# Side-chain swaps in a nanobody against phosphoserine phosphatase

The starting design is a 124-residue nanobody that sets its CDR2 and CDR3 loops against strands and nearby helices of a Sorangium phosphoserine phosphatase. All structures here are modelled, so every effect on binding is a prediction, not a measurement.

Target sequence: MTVAIGTACCVAAGEEIAGDEVVVVRQSPWVLIGLADGLGHGPHAAQAASAFCRYVEDHASMPIEDLLTGAGEQLASTRGAAAALLRIDESVGELEFSGVGNIAMKAITRTAMPSFCSAGILGRRVRRLRSFRFPISPGDVVLLHSDGISSGFDLGAFRDLDPEEMARRIVDAHKKSFDDATCVVAVVRDRGAA

Starting nanobody: EVQLVESGGGLVQPGGSLRLSCAASGRIDSNNRMGWYRQAPGKGRELVAGIQTFEGTTGYADSVKGRFTISRDNAKNTLYLQMNSLRPEDTAVYYCAFGRRYRPVLDGGYYDYWGQGTLVTVSS

In silico complex, binder last:
């Protein structure tokens, strides 16, 4: 299977730079997807989100709980962030999730994905980290979004769109007017002829 | 650590066509998107076309939509811009850009590496 990704972002009212950031690292057989939402708005939030994503890029082969712990150490001089990571193994069809704070995951999947983020602020105080593992299959859709997007929407309404168009339509339809609004969508597809 | 080398610029008459190429080398395995920018005399740089390198999603500025086509040859690590129905206002230095960050295809920020530019002049 292969994972096709799309993302969209809208900057908070009155700001020139988003405090949210997406990271994607592809290293066969897996893809790592992250979303960080820096505390507050503007340049300080952006600094925290960027530091998270840079750490993840530089250490992407580490287990995702270790990535969150290590990134948290790098964020100690920032205001901190909410952050979540997904790792999808494309060879075996497994998704691993872990997160801190109020990043949300939504899914249209053959197997239910009951999960939640650990309480706290990465870079400040984080309660015990938890990781969740799920099977994933071709046709599945998984989304991470920041709290600038309302969580009460039907992801199925967007299912037939290309991933970036899906992300754009979700942000346009469900963003809150006062926050940075970011989502990243992963669509699981059949591997073509090898 | 990434090098980008543009080619294919030149002088062309209005209504003509050119194809720009950008050869990418170095550490390109974490490439998430590429784009073509242009800078006309006395103006700032503008993104004219972008592509997500894995997904193949493309996007175009309104000023070039329907006339320009961005494409990529994965085997050669080469980015192309096919420019048709060229107009005098398309006269600019065209730059290839490479981004590691995963951003929407028409987001003009967060490109990490840039080529030297290739001049396109559209004139009778």
């Amino acid at each position: 299977m292969t994972v096709a990704i799309g993302t969209a972002c809208c900057v908070a009212a009155g700001e020139e730079i988003a405090g949210d950031e997406v990271v994607v690292v592809r290293q066969s057989p897996w893809v790592l997807i992250g979303l960080a939402d820096g505390l507050g708005h503007g340049p300080h939030a952006a600094q925290a989100a960027s530091a998270f994503c840079r750490y993840v890029e530089d250490h992407a082969s580490m287990p995702i709980e270790d990535l969150l712990t290590g990134a948290g150490e790098q964020l100690a001089s920032t205001r901190g962030a909410a952050a979540a990571l997904l790792r999808i193994d494309e060879s075996v069809g497994e998704l691993e999730f872990s997160g801190v704070g109020n990043i949300a995951m939504k899914a249209i999947t053959r197997t239910a994905m009951p999960s939640f983020c650990s309480a706290g602020i990465l870079g400040r105080r984080v309660r015990r980290l938890r990781s969740f593992r799920f099977p994933i299959s071709p046709g599945d859709v998984v989304l991470l979004h920041s709290d600038g997007i309302s969580s009460g929407f039907d992801l199925g309404a967007f299912r037939d769109l290309d991933p970036e168009e899906m992300a754009r339509r979700i942000v346009d339809a469900h963003k809150k007017s006062f926050d940075d609004a970011t989502c990243v969508v992963a669509v699981v597809r059949d591997r073509g002829a090898a | 650590e990434v090098q980008l080398v543009e080619s294919g610029g030149g002088l062309v008459q209005p209504g003509g066509s050119l194809r720009l190429s950008c050869a990418a080398s170095g550490r390109i395995d974490s490439n998430n998107r590429m784009g073509w920018y242009r800078q006309a005399p006395g103006k700032g740089r503008e993104l004219v076309a972008g592509i997500q390198t894995f997904e193949g999603t493309t996007g175009y500025a309104d000023s070039v939509k329907g006339r320009f086509t961005i494409s990529r040859d994965n085997a050669k690590n080469t980015l192309y811009l096919q420019m048709n129905s060229l107009r005098p206002e398309d006269t600019a230095v065209y730059y290839c850009a490479f981004g590691r960050r995963y951003r929407p295809v028409l987001d003009g920020g967060y490109y990490d590496y840039w080529g030297q530019g290739t001049l396109v002049t559209v004139s009778s």

Numbering runs sequentially along each chain, without an antibody scheme. In CDR3, Tyr102 lies across target Ile5, Gly6, Thr7 and Val24, Pro104 rests on target Thr7, and Arg101 forms a salt bridge with target Glu21. In CDR2, Phe54 leans on target Arg26, with which Glu55 pairs its charge. The binder's Gln52, Thr57 and Val105 gather around target Glu164.

Each design is made from, and compared with, the best so far, called the baseline.

## Y102L

Computed for Y102L: far weaker binding. The binder's tyrosine covers the strand surface and hydrogen-bonds to the backbone of target Ile5, whereas leucine yields no reliable pose. A smaller, branched side chain probably cannot replace the flat ring.

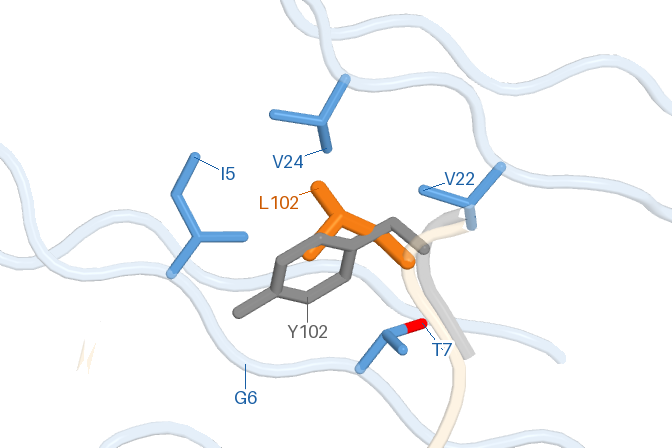
Y102L overlaid on the earlier pose, with the old side chain gray, the new one orange, and target Ile5, Gly6, Thr7 and Val24 blue. In every panel, a dashed line is a polar contact in that particular model; the description keeps to bonds found in a majority of the models.

## Y102F

Y102F is a predicted gain for binding and becomes the baseline. Phenylalanine gives up the hydrogen bond to target Ile5 but keeps the packing, suggesting that the ring matters more than the hydroxyl. Next door, binder Arg101 stops packing against target Glu21 and adds a salt bridge to target Glu57.

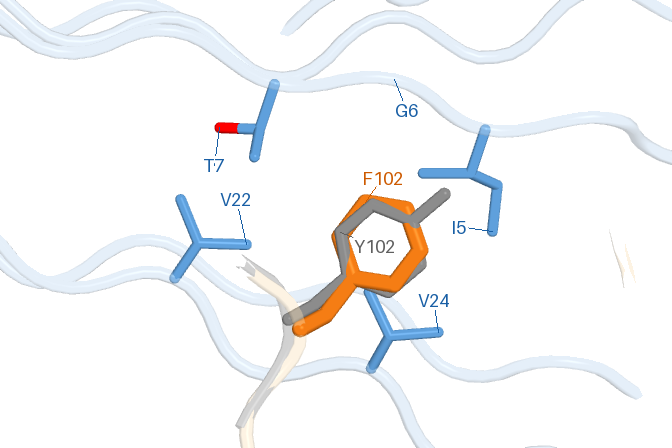
Y102F beside target Ile5, Gly6, Thr7 and Val24.

## F54M+R101P

Variant F54M+R101P, modelled against the target, shows a large loss in affinity. In the baseline, Phe54 contacts target Arg26 and Arg101 bridges target Glu21 and Glu57; the variant cannot be placed with confidence. Proline removes the charge and restricts the backbone, though either swap could be responsible.

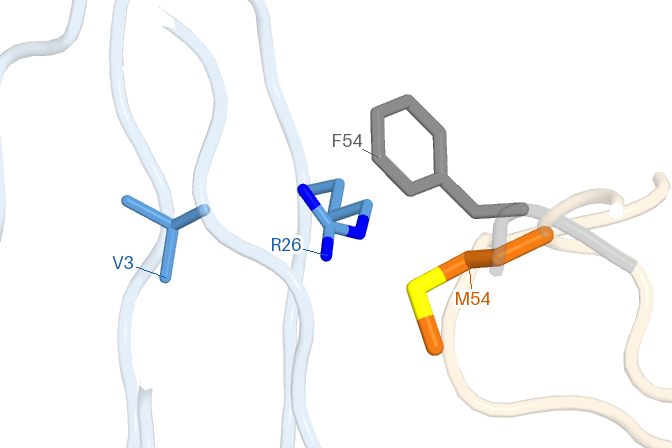
F54M overlaid on the earlier pose, near target Val3 and Arg26.

## F54Y+R101H

The expected consequence of F54Y+R101H is weakened binding. Tyr54 still lies against target Arg26, but the shorter, mostly neutral His101 only grazes target Glu21, and the lost salt bridges are a plausible cause. Elsewhere, binder Asn31 replaces Asn32 in bonding to the backbone of target Val24.

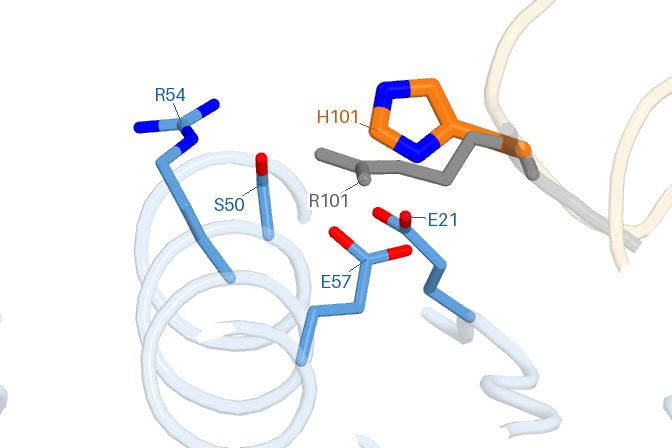
R101H among target Glu21, Ser50, Arg54 and Glu57.

## N31I+V105A

The binder carrying N31I+V105A is predicted to fall far short of the baseline. Its pose is uncertain. Binder Asn31 has no steady contact to lose, while Val105 holds target Glu164 through packing and a backbone hydrogen bond, so alanine may be too small there.

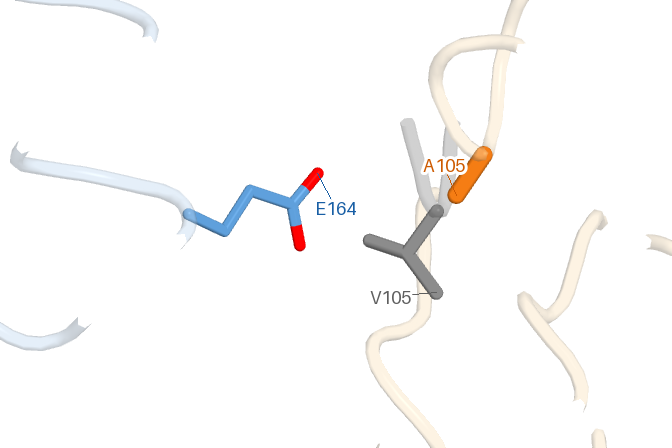
V105A beside target Glu164.

## F102A+D112N

With F102A+D112N, predicted binding goes down sharply. No dependable pose emerges. Since binder Asp112 makes no lasting contact, the likelier cause is removal of the ring that covers target Ile5 through Thr7 and Val24.

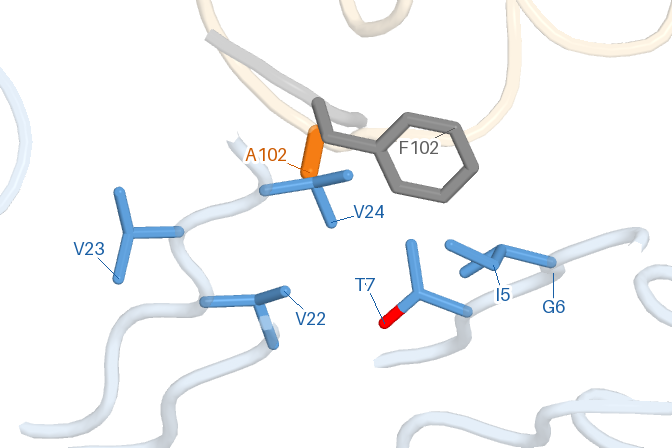
F102A overlaid on the earlier pose, facing target Ile5, Gly6, Thr7 and Val24.

## T53R+G108P

Computed for T53R+G108P: tighter binding, so both swaps join Y102F in the baseline. Neither position touches the target steadily, before or after. Binder Thr57, however, gains a hydrogen bond to target Asp162, and Arg101 again packs against target Glu21. Proline may stiffen CDR3 helpfully, but the contacts do not reveal which swap matters.

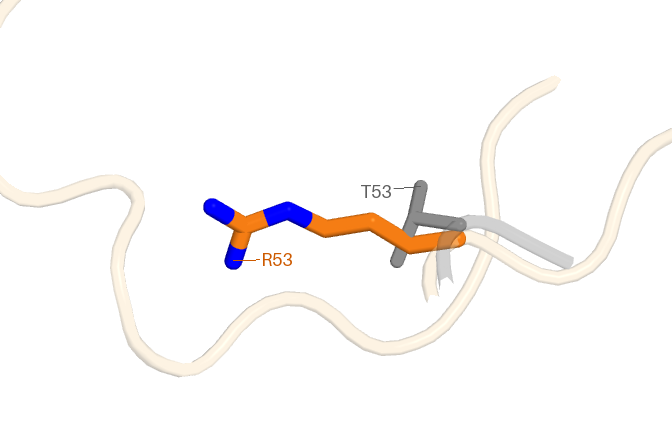
T53R, with no target residue close enough to draw.

## N32F+R101A

Variant N32F+R101A shows a large loss in predicted affinity. It has no trustworthy pose, and both swaps remove interacting polar groups. In the baseline, Asn32 hydrogen-bonds to the backbone of target Val24, and Arg101 pairs with target Glu21 and Glu57. Neither new side chain can make such bonds.

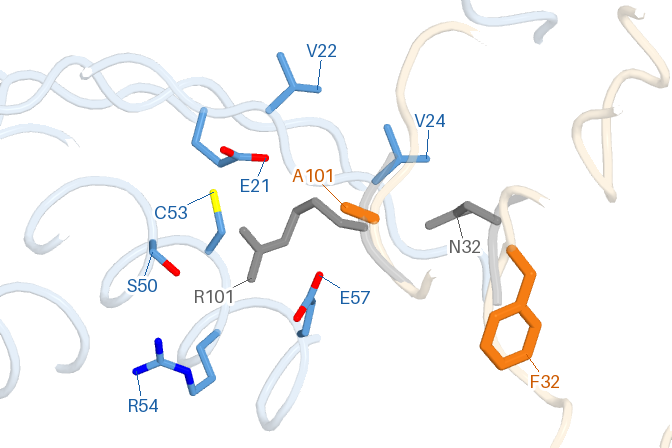
N32F+R101A overlaid on the earlier pose, near target Glu21, Val24 and Glu57.

## R100H+R101N

The modelled consequence of R100H+R101N is greatly weakened binding. The baseline's Arg100 pairs with target Asp58, and its Arg101 with target Glu21 and Glu57. With shorter, largely uncharged replacements, no convincing pose is found, probably because these acidic groups lose their partners.

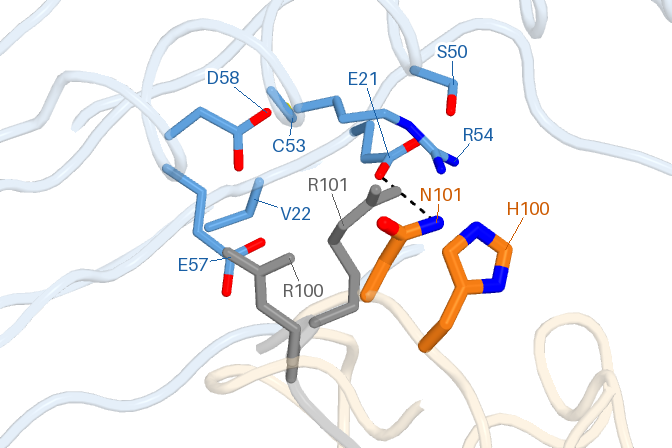
R100H+R101N facing target Glu21, Arg54, Glu57 and Asp58.

## F54I+Y110R

The binder carrying F54I+Y110R underperforms the baseline in predicted binding. Ile54 keeps contact with target Arg26. Where Tyr110 only brushes target Ile17 and Glu21, Arg110 hydrogen-bonds to target Ser50, but binder Thr57 loses its bond to target Asp162. A new hydrogen bond need not mean a net gain.

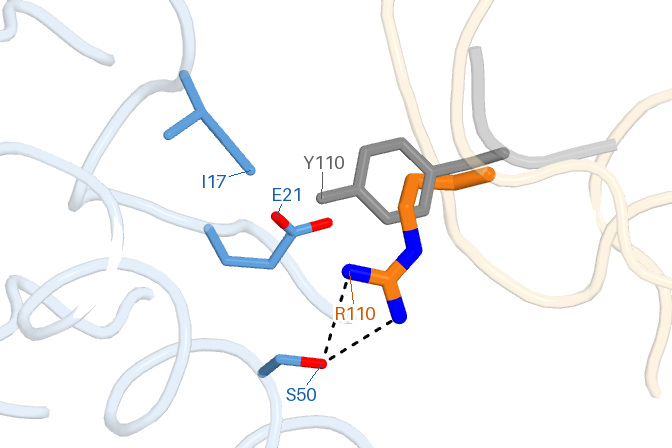
Y110R near target Ile17, Glu21 and Ser50.

## R100K+R101K

With R100K+R101K, computed binding goes down. Both charges survive, yet Lys100 loses target Asp58, and Lys101 keeps target Glu21 but not Glu57. The bond from binder Thr57 to target Asp162 also disappears. Arginine's longer reach and broad guanidinium group seem to matter beyond charge alone.

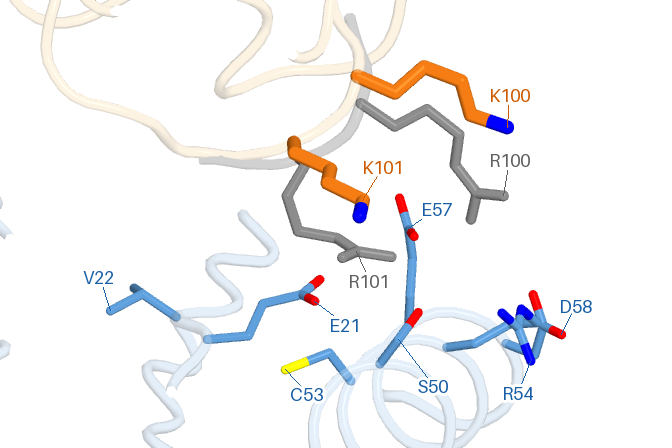
R100K+R101K facing target Glu21, Glu57 and Asp58.

## F102L+R103F

Computed for F102L+R103F: much weaker binding. The swaps remove both the ring on the target's strands and binder Arg103's salt bridge to target Glu21, leaving the pose unresolved. Leucine at 102 is already costly alone in Y102L, so this says little about position 103.

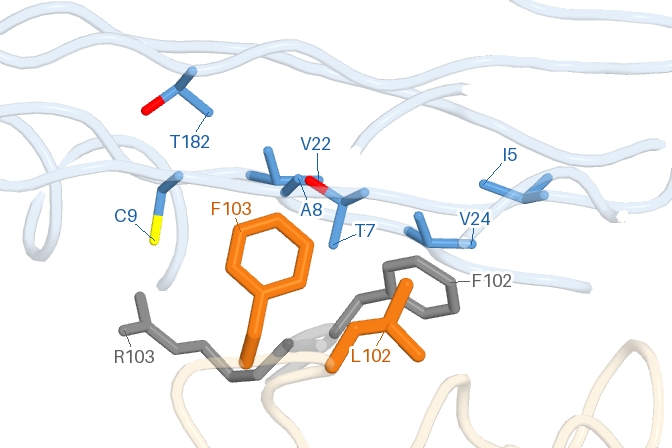
F102L+R103F overlaid on the earlier pose, near target Ile5, Thr7, Ala8 and Val24.

## E55D+F102L

E55D+F102L is a large predicted loss for binding. Binder Glu55 normally packs against target Ala4 and Ile5, bonds to the Ile5 backbone and pairs with target Arg26. Aspartate, one carbon shorter, may not reach them all, but losing the Phe102 ring could by itself explain the lack of a credible pose.

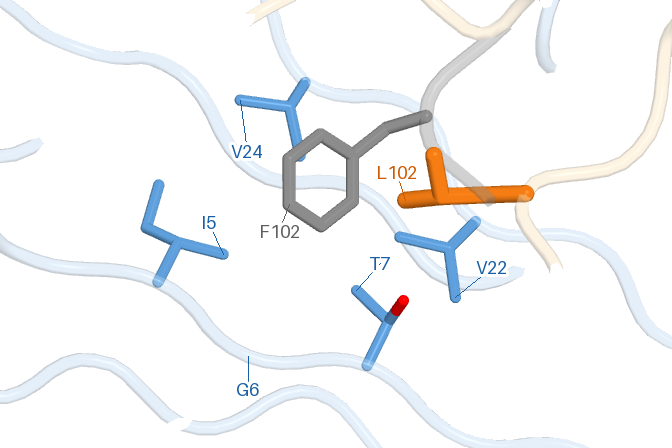
F102L beside target Ile5, Gly6, Thr7 and Val24.

## F102S+P104H

Variant F102S+P104H, modelled against the target, loses a great deal of affinity. Its placement is unclear. Small, polar serine presumably cannot cover the strand surface as binder Phe102 does, while histidine replaces a rigid proline that sits on target Thr7.

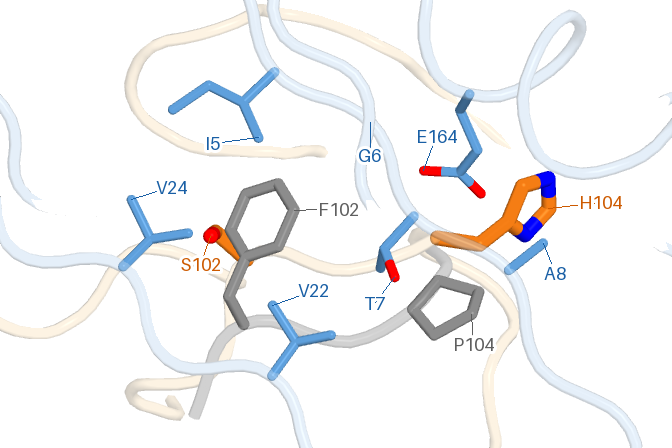
F102S+P104H overlaid on the earlier pose, near target Ile5, Thr7, Ala8 and Val24.

## F102R+V105L

The expected consequence of F102R+V105L is severely weakened binding. Arginine brings a charge to the patch where binder Phe102 packs, and leucine changes the shape presented to target Glu164. Without a reliable pose, either mismatch remains a possible cause.

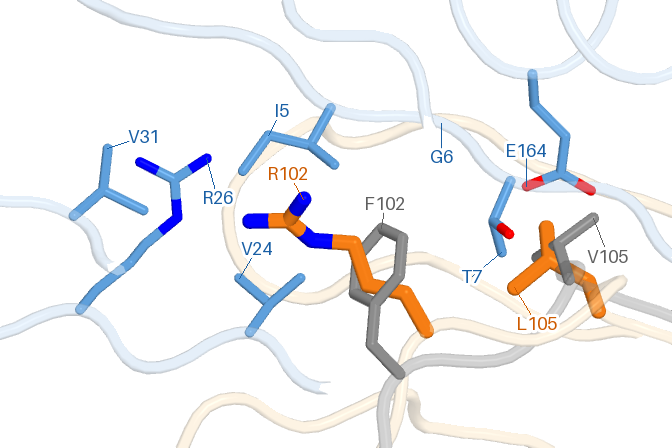
F102R+V105L overlaid on the earlier pose, near target Ile5, Val24, Arg26 and Glu164.

## F54L

The binder carrying F54L is predicted to bind less well than the baseline. Leucine touches target Val24 as well as Arg26, but the pose shifts. Binder Asn32 and Thr57 lose their hydrogen bonds to target Val24 and Asp162, Glu55 leaves target Ala4, and Arg100 approaches the like-charged target Arg54. The flat phenylalanine ring may help keep the whole interface aligned.

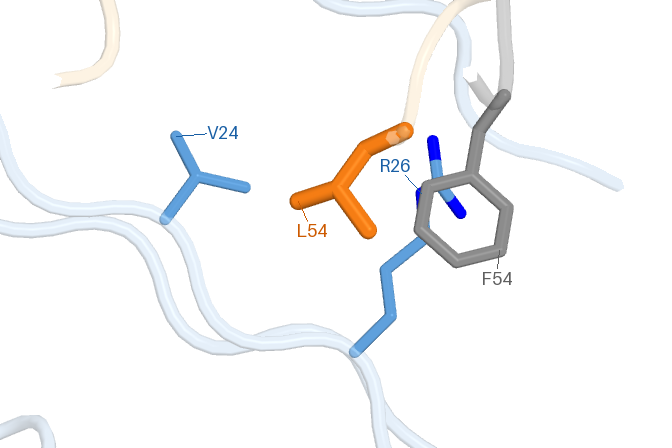
F54L beside target Val24 and Arg26.

## N31I+Y110K

With N31I+Y110K, predicted binding goes up, and both swaps are kept. Binder Ile31, like the asparagine before it, has no steady contact. Lys110 lightly touches target Glu21 and Ser50, where tyrosine grazes Ile17 and Glu21. Extra positive charge near target Glu21 may help, but these faint contacts do not explain the gain. Tolerance of N31I here points toward V105A as the cause of their earlier joint loss.

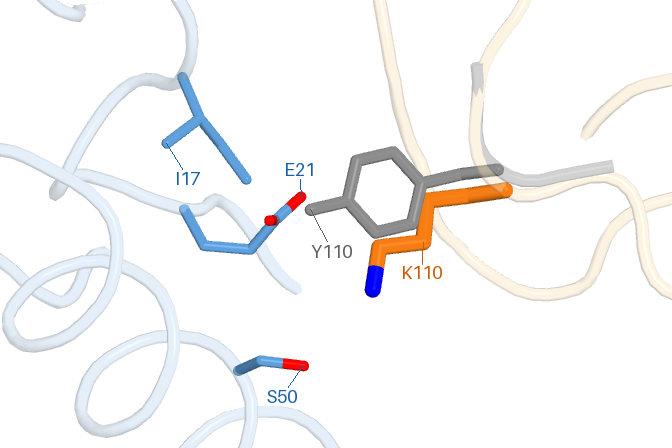
Y110K near target Ile17, Glu21 and Ser50.

## The resulting design

The best design carries N31I+T53R+Y102F+G108P+Y110K. Its interface is modelled with confidence, and it is predicted to bind far better than the start.

Final nanobody: EVQLVESGGGLVQPGGSLRLSCAASGRIDSINRMGWYRQAPGKGRELVAGIQRFEGTTGYADSVKGRFTISRDNAKNTLYLQMNSLRPEDTAVYYCAFGRRFRPVLDPGKYDYWGQGTLVTVSS

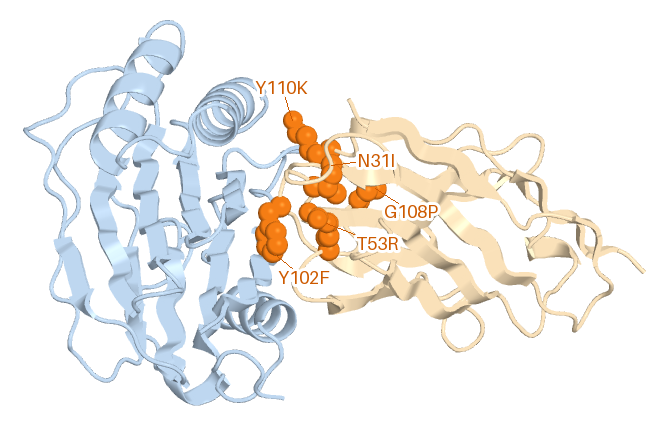
The final complex, with the target pale blue, the binder pale orange and the changed side chains as orange spheres.

## What this target wants

The predictions favor an aromatic ring at binder position 102, phenylalanine over tyrosine, lying on target Ile5, Gly6, Thr7 and Val24. They also favor arginines at 100 and 101, reaching target Asp58, Glu21 and Glu57, and phenylalanine at 54 against target Arg26.

The binder's polar Asn32, Gln52 and Thr57, charged Glu55 and Arg103, and nonpolar Pro104 and Val105 complete the interface, though none is tested alone. The paired swaps that improve predicted binding lie outside this core, at positions with little or no contact.

The predictions argue against a non-aromatic residue at 102, shortening or neutralizing the arginine pair, and trading the ring at 54 for an aliphatic side chain.